# Redesigning a nanobody against a Pseudonocardiaceae antibiotic biosynthesis monooxygenase family protein

Target sequence: MIVLVNKMTVLGSAETYERLYERAGRYMEEQPGLIRYQLARSQKQPDVYFNVAEWETAEAFEQAARGERFAELLADLTGLVESDQDVYQVVFEGAPTSGE

Starting nanobody (VHH): QVQLQQSGGGLVQAGGSLRLSCAASGRTSSINTTGWFRQAPGKEREFVGGIELLFGTTTYADSVRGRFTISRDDAKATVYLQMNSLKPEDTAVYYCATSNLYGVREDPNSYDIWGQGTQVTVSS

Co-folded model of the target and the binder:
């Protein structure tokens, strides 16, 4: 399992960015190996977002991201965001101990 | 607004080595892939190798596999092509190019920004 973290700074309309991201998310939901993802918006810096996505393997993400439809979505994002992304391995994780 | 500055070419004897550099400036955080291409006189531009920068995955053309190595220095936004065991057939202008696409692509049309080109000449 890998974790992709992408810090995105929106250069234009945040509403336009969220719409484009939603389309990218719907595409990725159809791809093998996606575990879960979140797009979070900074409360202090409303033009800053973090995308956190969990994938079963690096190869699964690479296969999904290589798709022509994802390339089209990236083209639509050109000039709308600056991104800073990295890949992480999980070091610790936890859940509430009182879960059912 | 990404700009690419190449360096490191020149003349070398067969069997020798050279290292090419491709330094990016501007909005470099949008770069996901860097490719190396070469063009010999009278020939079409051909893929040499490339690197996908998120995972460090490299791909090489069969003609250079085992002789050429791609590496990077992320702090300098620079990708290197180490060329060993050079042959006269490696003589060409070498270009680096970048894309925001994921995965190394062999088609030159998949790359948006190109370096200025660096001459490599390998003599017998």

The site combines target strand residues (I2, L4, S83, Q85, D86, V87) with a helical stretch from A58 to L74. The nanobody's CDR1 meets the strand at S83 and Q85, while CDR2 and CDR3 cover both strand and helical residues. Numbering is sequential along each chain rather than by an antibody scheme.

All structures and outcomes here come from computation, not experiment. Swaps are always in the nanobody, and each round modifies the reference, meaning the best design so far.

## Round 1: Y102E

Y102 in CDR3 lies against target F61, A65, F70, L74 and Q85, and hydrogen-bonds to Q85. The predicted result for Y102E is a large loss in binding relative to the reference.

No reliable pose emerges. Glutamate probably fails because it replaces a broad ring with a charge in mostly hydrophobic surroundings. Y102 stays.

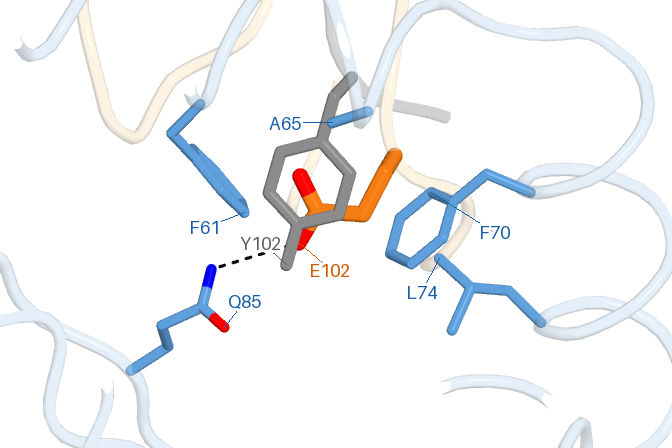
Y102E beside target F61, F70, L74 and Q85, with the old side chain gray, the new one orange and target residues blue. Each close-up shows one of several predicted models, with close polar atoms joined by dashes; the text follows the consensus of the predictions, so the two can differ.

## Round 2: N32R

N32 in CDR1 hydrogen-bonds to target Q85. The N32R variant is predicted to bind better and becomes the reference.

Arginine keeps that bond and adds one to target S83, plausibly through its longer reach and extra donors. Nanobody S29 also gains contact with target D84, and nanobody L101 with target L74.

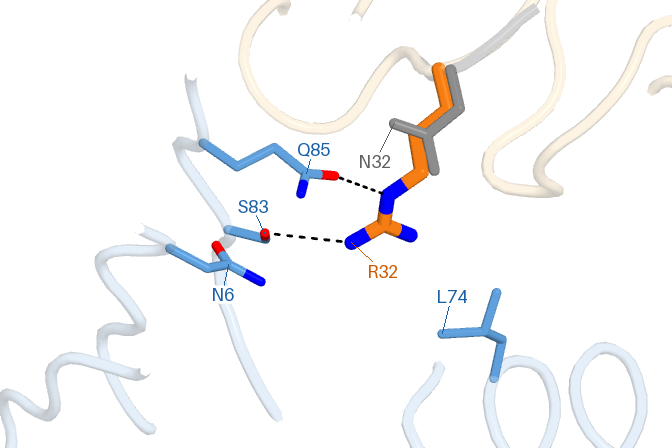
N32R with target N6, L74, S83 and Q85.

## Round 3: E52A, F55M, G103V

In CDR2, E52 sits near the like-charged target E62, and F55 covers target I2, A58, F61, E62 and V87. G103 in CDR3 only grazes target R66. Together, the swaps are expected to strengthen the complex, and all three carry forward.

A52 removes the like-charge pairing, M55 keeps the phenylalanine's partners, and V103 rests against target E62, A65 and R66. Nanobody T57 gains packing with target E62, although S29 loses its hold on target S83 and D84, and L101 on target L74. Less repulsion and better filling are both plausible, but the credit cannot be divided.

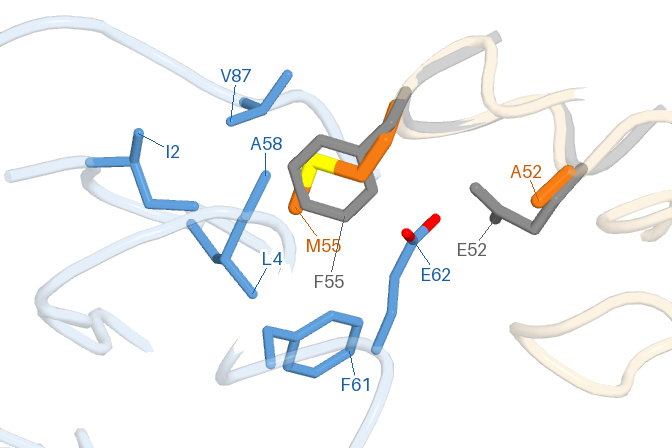
F55M and E52A with target I2, L4, A58, F61, E62 and V87.

## Round 4: R27S, R32Y, L54W

In the current reference, CDR1's R27 forms a salt bridge with target E82, while R32 only brushes target L74, S83 and Q85. L54 in CDR2 lies along target Q85, D86 and V87. In the model, these swaps hurt binding badly and are dropped.

The complex cannot be placed with confidence. Serine cannot form the salt bridge, and two bulky rings may crowd the strand, but any of the three could be responsible.

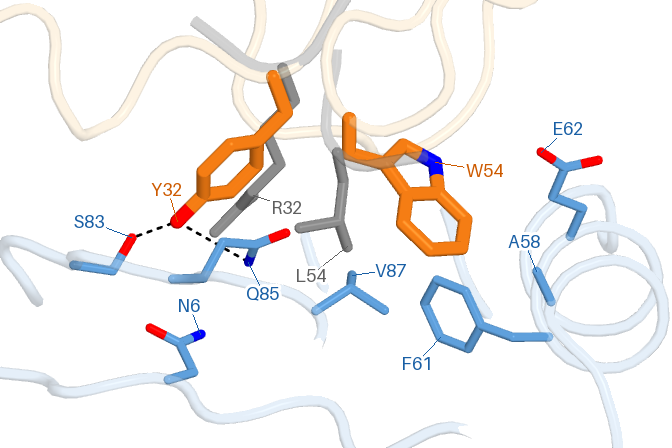
L54W and R32Y with target F61, S83, Q85 and V87.

## Round 5: L54I, T57N, R105G

L54 contacts target Q85, D86 and V87, and T57 in CDR2 both touches and hydrogen-bonds to target E62. R105 in CDR3 bonds to the backbone of target R66 and forms a salt bridge with E68. With these swaps, predicted binding is severely compromised, so the reference holds.

There is no dependable pose to inspect. Losing the arginine side chain is an obvious suspect, though the altered shapes at 54 and 57 may matter too.

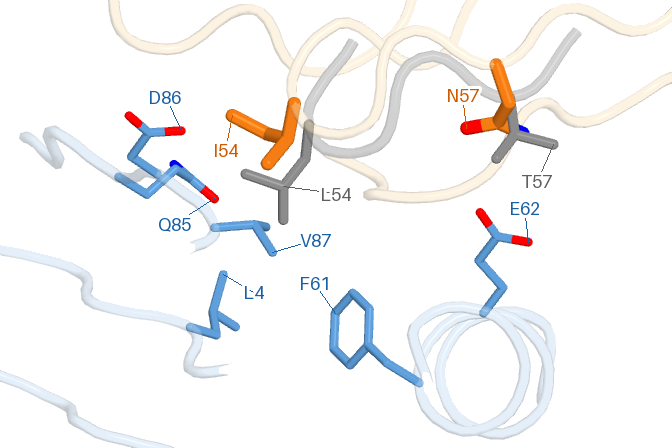
L54I and T57N with target E62, Q85, D86 and V87.

## Round 6: L54S, Y102L, V104Y

L54 lines the target strand from Q85 to V87, Y102 contacts target F61, F70, L74 and Q85, and V104 in CDR3 skims target R66. With all three swapped, the modelled complex weakens greatly, and none is kept.

The nanobody shifts. S54 hydrogen-bonds to target D86, L102 moves toward target L4 and the strand, Y104 bonds to target R66, and R32 gains a salt bridge with target D84. However, position 102 leaves target F70 and L74, and nanobody R27, M55 and L101 lose target E82, I2 and A71, respectively. The new polar contacts apparently do not repay what is lost.

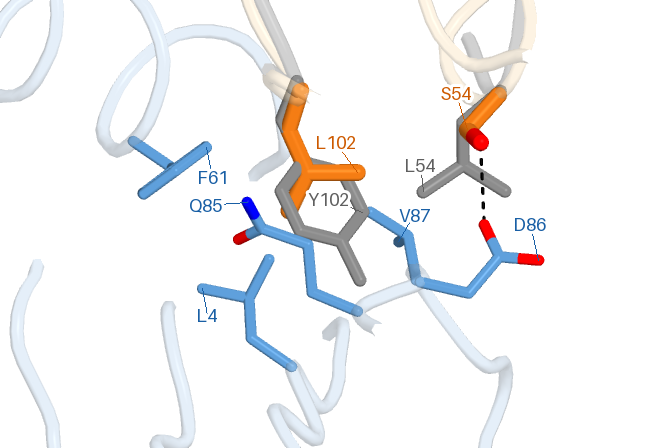
Y102L and L54S with target L4, F61, Q85, D86 and V87, the old binder laid onto the new pose.

## Round 7: A52S, T57Y

A52 has only slight contact with target E62, whereas T57 touches and hydrogen-bonds to it. Predicted binding for this pair shows a large loss relative to the reference, which stands.

No trustworthy pose results. Tyrosine may be too long to reproduce threonine's bond, but the serine's effect is not separated out.

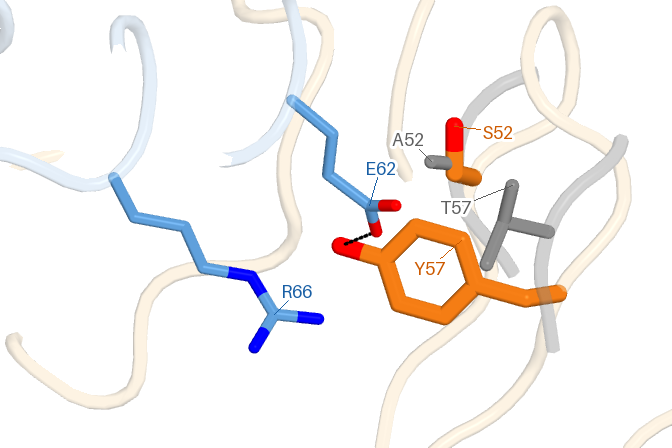
T57Y and A52S with target E62 and R66.

## Round 8: S30N, N100I

S30 in CDR1 has no steady target contact, and N100 in CDR3 just reaches target L74 and T78. The double variant is predicted to bind better and becomes the reference.

N30 hydrogen-bonds to the backbone of target V81 and S83, and also to the S83 side chain. I100 settles against target L74, and nanobody L54 picks up target L4. An amide suits exposed strand backbone and isoleucine suits a leucine neighbor, so either or both may contribute.

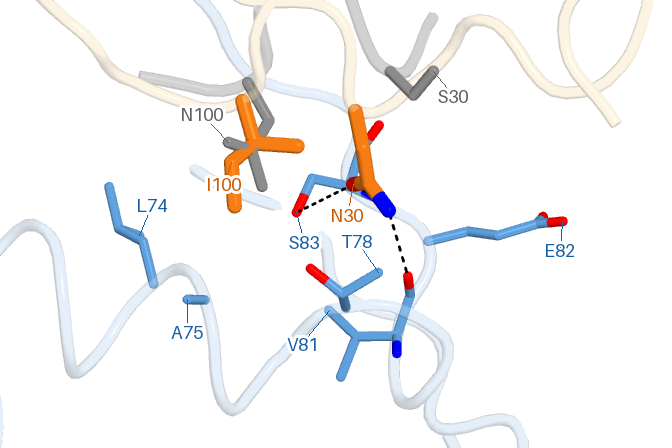
N100I and S30N with target L74, T78, V81 and S83.

## Round 9: R32I, L101I, Y102G

R32 now hydrogen-bonds to target S83, L101 in CDR3 contacts target A71, and Y102 retains its hydrophobic neighbors and its bond to target Q85. These swaps are expected to weaken the complex severely and are discarded.

The pose is uncertain. Glycine removes the whole ring, which fits the earlier losses at 102, but isoleucine at 32 also gives up a hydrogen bond.

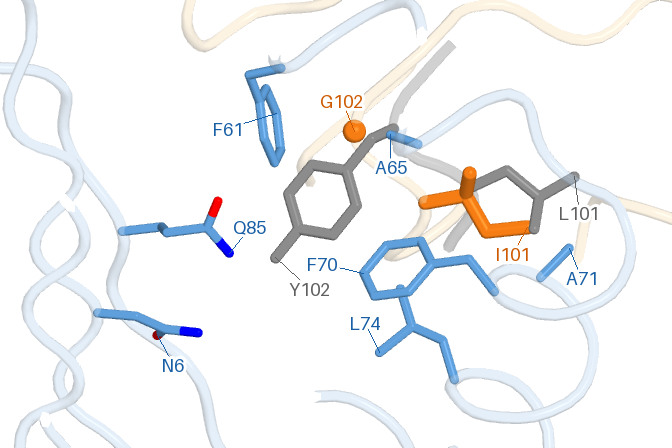
Y102G and L101I with target F61, F70, A71, L74 and Q85.

## Round 10: L54F

L54 now nestles among target L4, F61, Q85 and D86. By the prediction, L54F hurts binding greatly, so leucine stays.

F54 contacts target L4, A58, F61 and V87, leaving Q85 and D86, while nanobody M55 loses target I2, L4 and F61. The ring seems to take its neighbor's space, so a larger hydrophobe does not necessarily pack better.

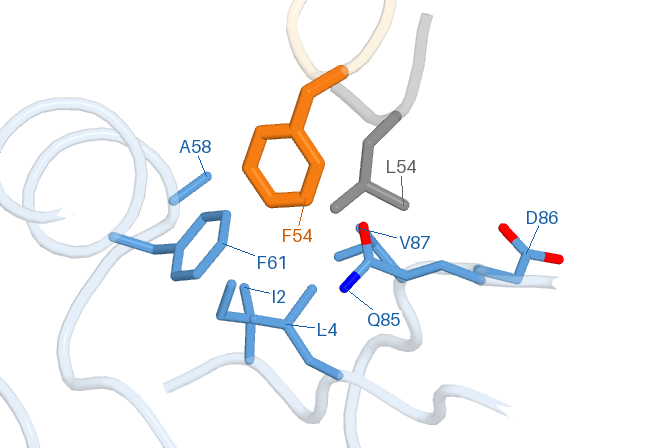
L54F with target I2, L4, A58, F61, Q85, D86 and V87.

## Round 11: R32Q, M55V, T57S

R32 bonds to target S83 and T57 to target E62, while M55 spans target I2, L4, A58, F61, E62 and V87. With these swaps, binding would probably be compromised, and the reference is unchanged.

S57 preserves its bond and Q32 bonds to target Q85 instead. V55 no longer reaches target I2, L4 or V87, although nanobody L54 picks up V87. Nanobody N30 also loses its bonds to the target backbone. Valine's shorter reach and the loosened CDR1 are both likely costs.

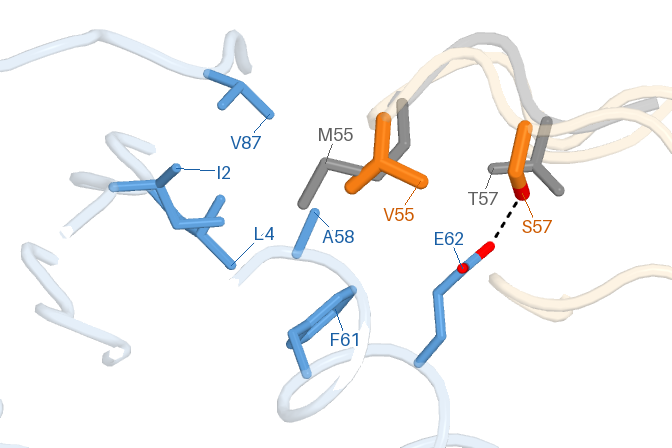
M55V and T57S with target I2, L4, F61, E62 and V87.

## Round 12: A52F

A52 sits at the fringe of target E62. Owing to A52F, the modelled complex weakens greatly, and alanine is retained.

F52 presses against target E62, but nanobody V103 loses that contact and M55 loses target I2 and L4. The ring probably wedges its neighbors out of place.

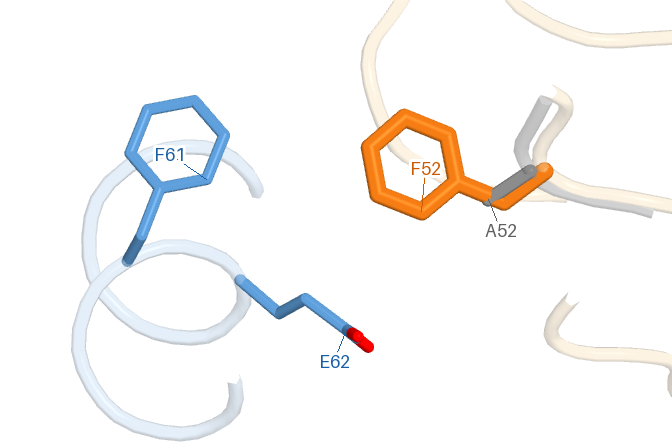
A52F with target F61 and E62.

## Round 13: R32N, L54Q

R32 bonds to target S83, and L54 contacts target L4, F61, Q85 and D86. The computed result for this pair is a large loss in binding, so neither swap is kept.

The model finds no convincing pose. N32 was compatible with the starting complex, which casts more suspicion on the polar glutamine beside target L4 and F61, though it is not tested alone.

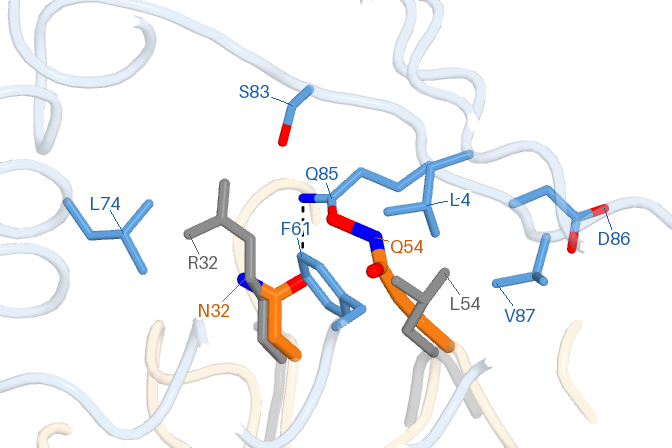
L54Q and R32N with target L4, F61, S83, Q85 and D86.

## Round 14: N30S, L101T, R105K

N30 bonds to target V81 and S83, L101 contacts target A71, and R105 engages target E68 and the R66 backbone. This variant is predicted to bind worse and is set aside.

S30 and T101 make only glancing contact with target T78 and L74, respectively. K105 keeps the backbone bond but lacks the salt bridge. Nanobody R27 gains bonds to the backbone of target T78 and V81, which apparently cannot offset these losses.

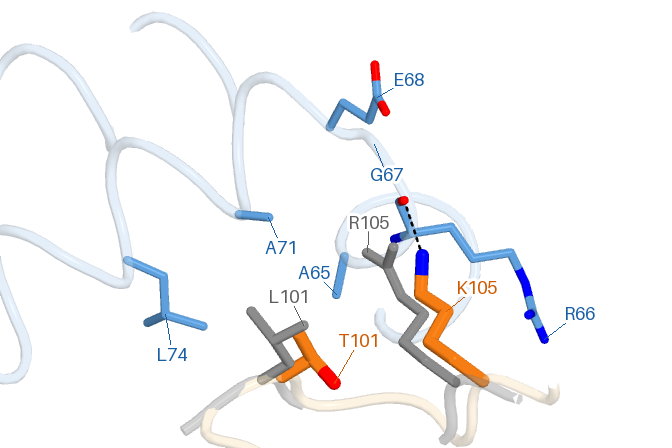
R105K and L101T with target R66, E68, A71 and L74.

## Round 15: S29N

S29 in CDR1 now only skirts target E82 and S83. S29N is expected to leave the complex about as strong as before, and the reference keeps serine.

N29 merely brushes target S83, so the amide seems to find no useful partner here.

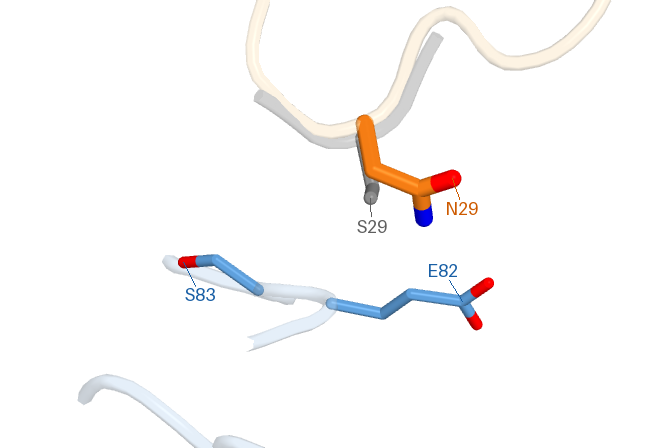
S29N with target E82 and S83.

## Round 16: N30I, L54N, V103A

N30 bonds to target V81 and S83, L54 contacts target L4, F61, Q85 and D86, and V103 rests against target E62 and R66. In the model, these swaps hurt binding badly and are dropped.

No pose is well supported. Isoleucine lacks side-chain hydrogen bonding, asparagine brings polarity to a hydrophobic patch, and alanine fills less space, so each could contribute.

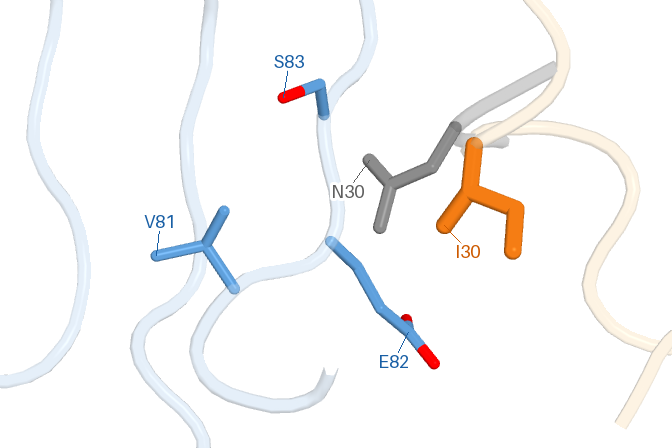
N30I with target V81, E82 and S83, the variant laid onto the earlier design's pose.

## What this target wants from a binder

The best design is the round 8 reference, carrying S30N, N32R, E52A, F55M, N100I and G103V. It has a confidently modelled interface and is predicted to bind far better than the start.

Final nanobody: QVQLQQSGGGLVQAGGSLRLSCAASGRTSNIRTTGWFRQAPGKEREFVGGIALLMGTTTYADSVRGRFTISRDDAKATVYLQMNSLKPEDTAVYYCATSILYVVREDPNSYDIWGQGTQVTVSS

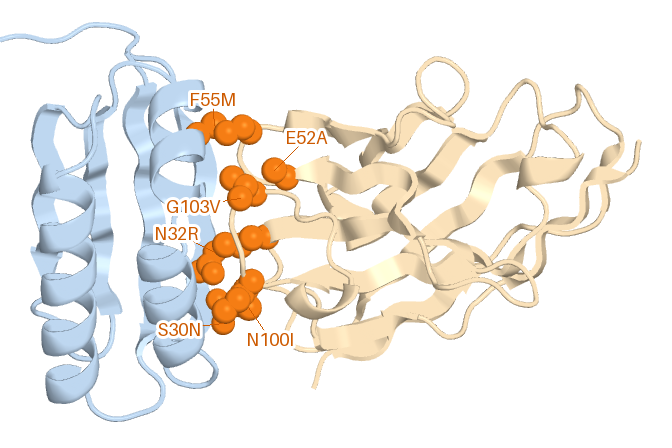
The final complex, with the target pale blue, the binder pale orange and side chains that differ from the start as orange spheres.

The predictions favor a hydrophobic center around target I2, L4, F61, F70 and L74. In the nanobody, that means leucine at 54, a long, flexible methionine at 55, and tyrosine at 102, which also bonds to target Q85. Every variant altering 54 or 102 fares far worse, although only L54F and Y102E are isolated. Aliphatic I100, L101 and V103 extend the packing along the target's helical residues.

At the rim, they favor matched polar groups: nanobody R27 and R105 for target E82 and E68, N30 and R32 for the target strand at V81 and S83, and a small hydroxyl at 57 for target E62. Much of this rests on grouped swaps, so individual contributions remain uncertain.

The predictions argue against an acidic residue at 102, polar replacements at 54, and phenylalanine at 52 or 54, where added bulk appears to displace M55. Alanine is the favored residue at 52, leaving room beside target E62 without presenting a like charge.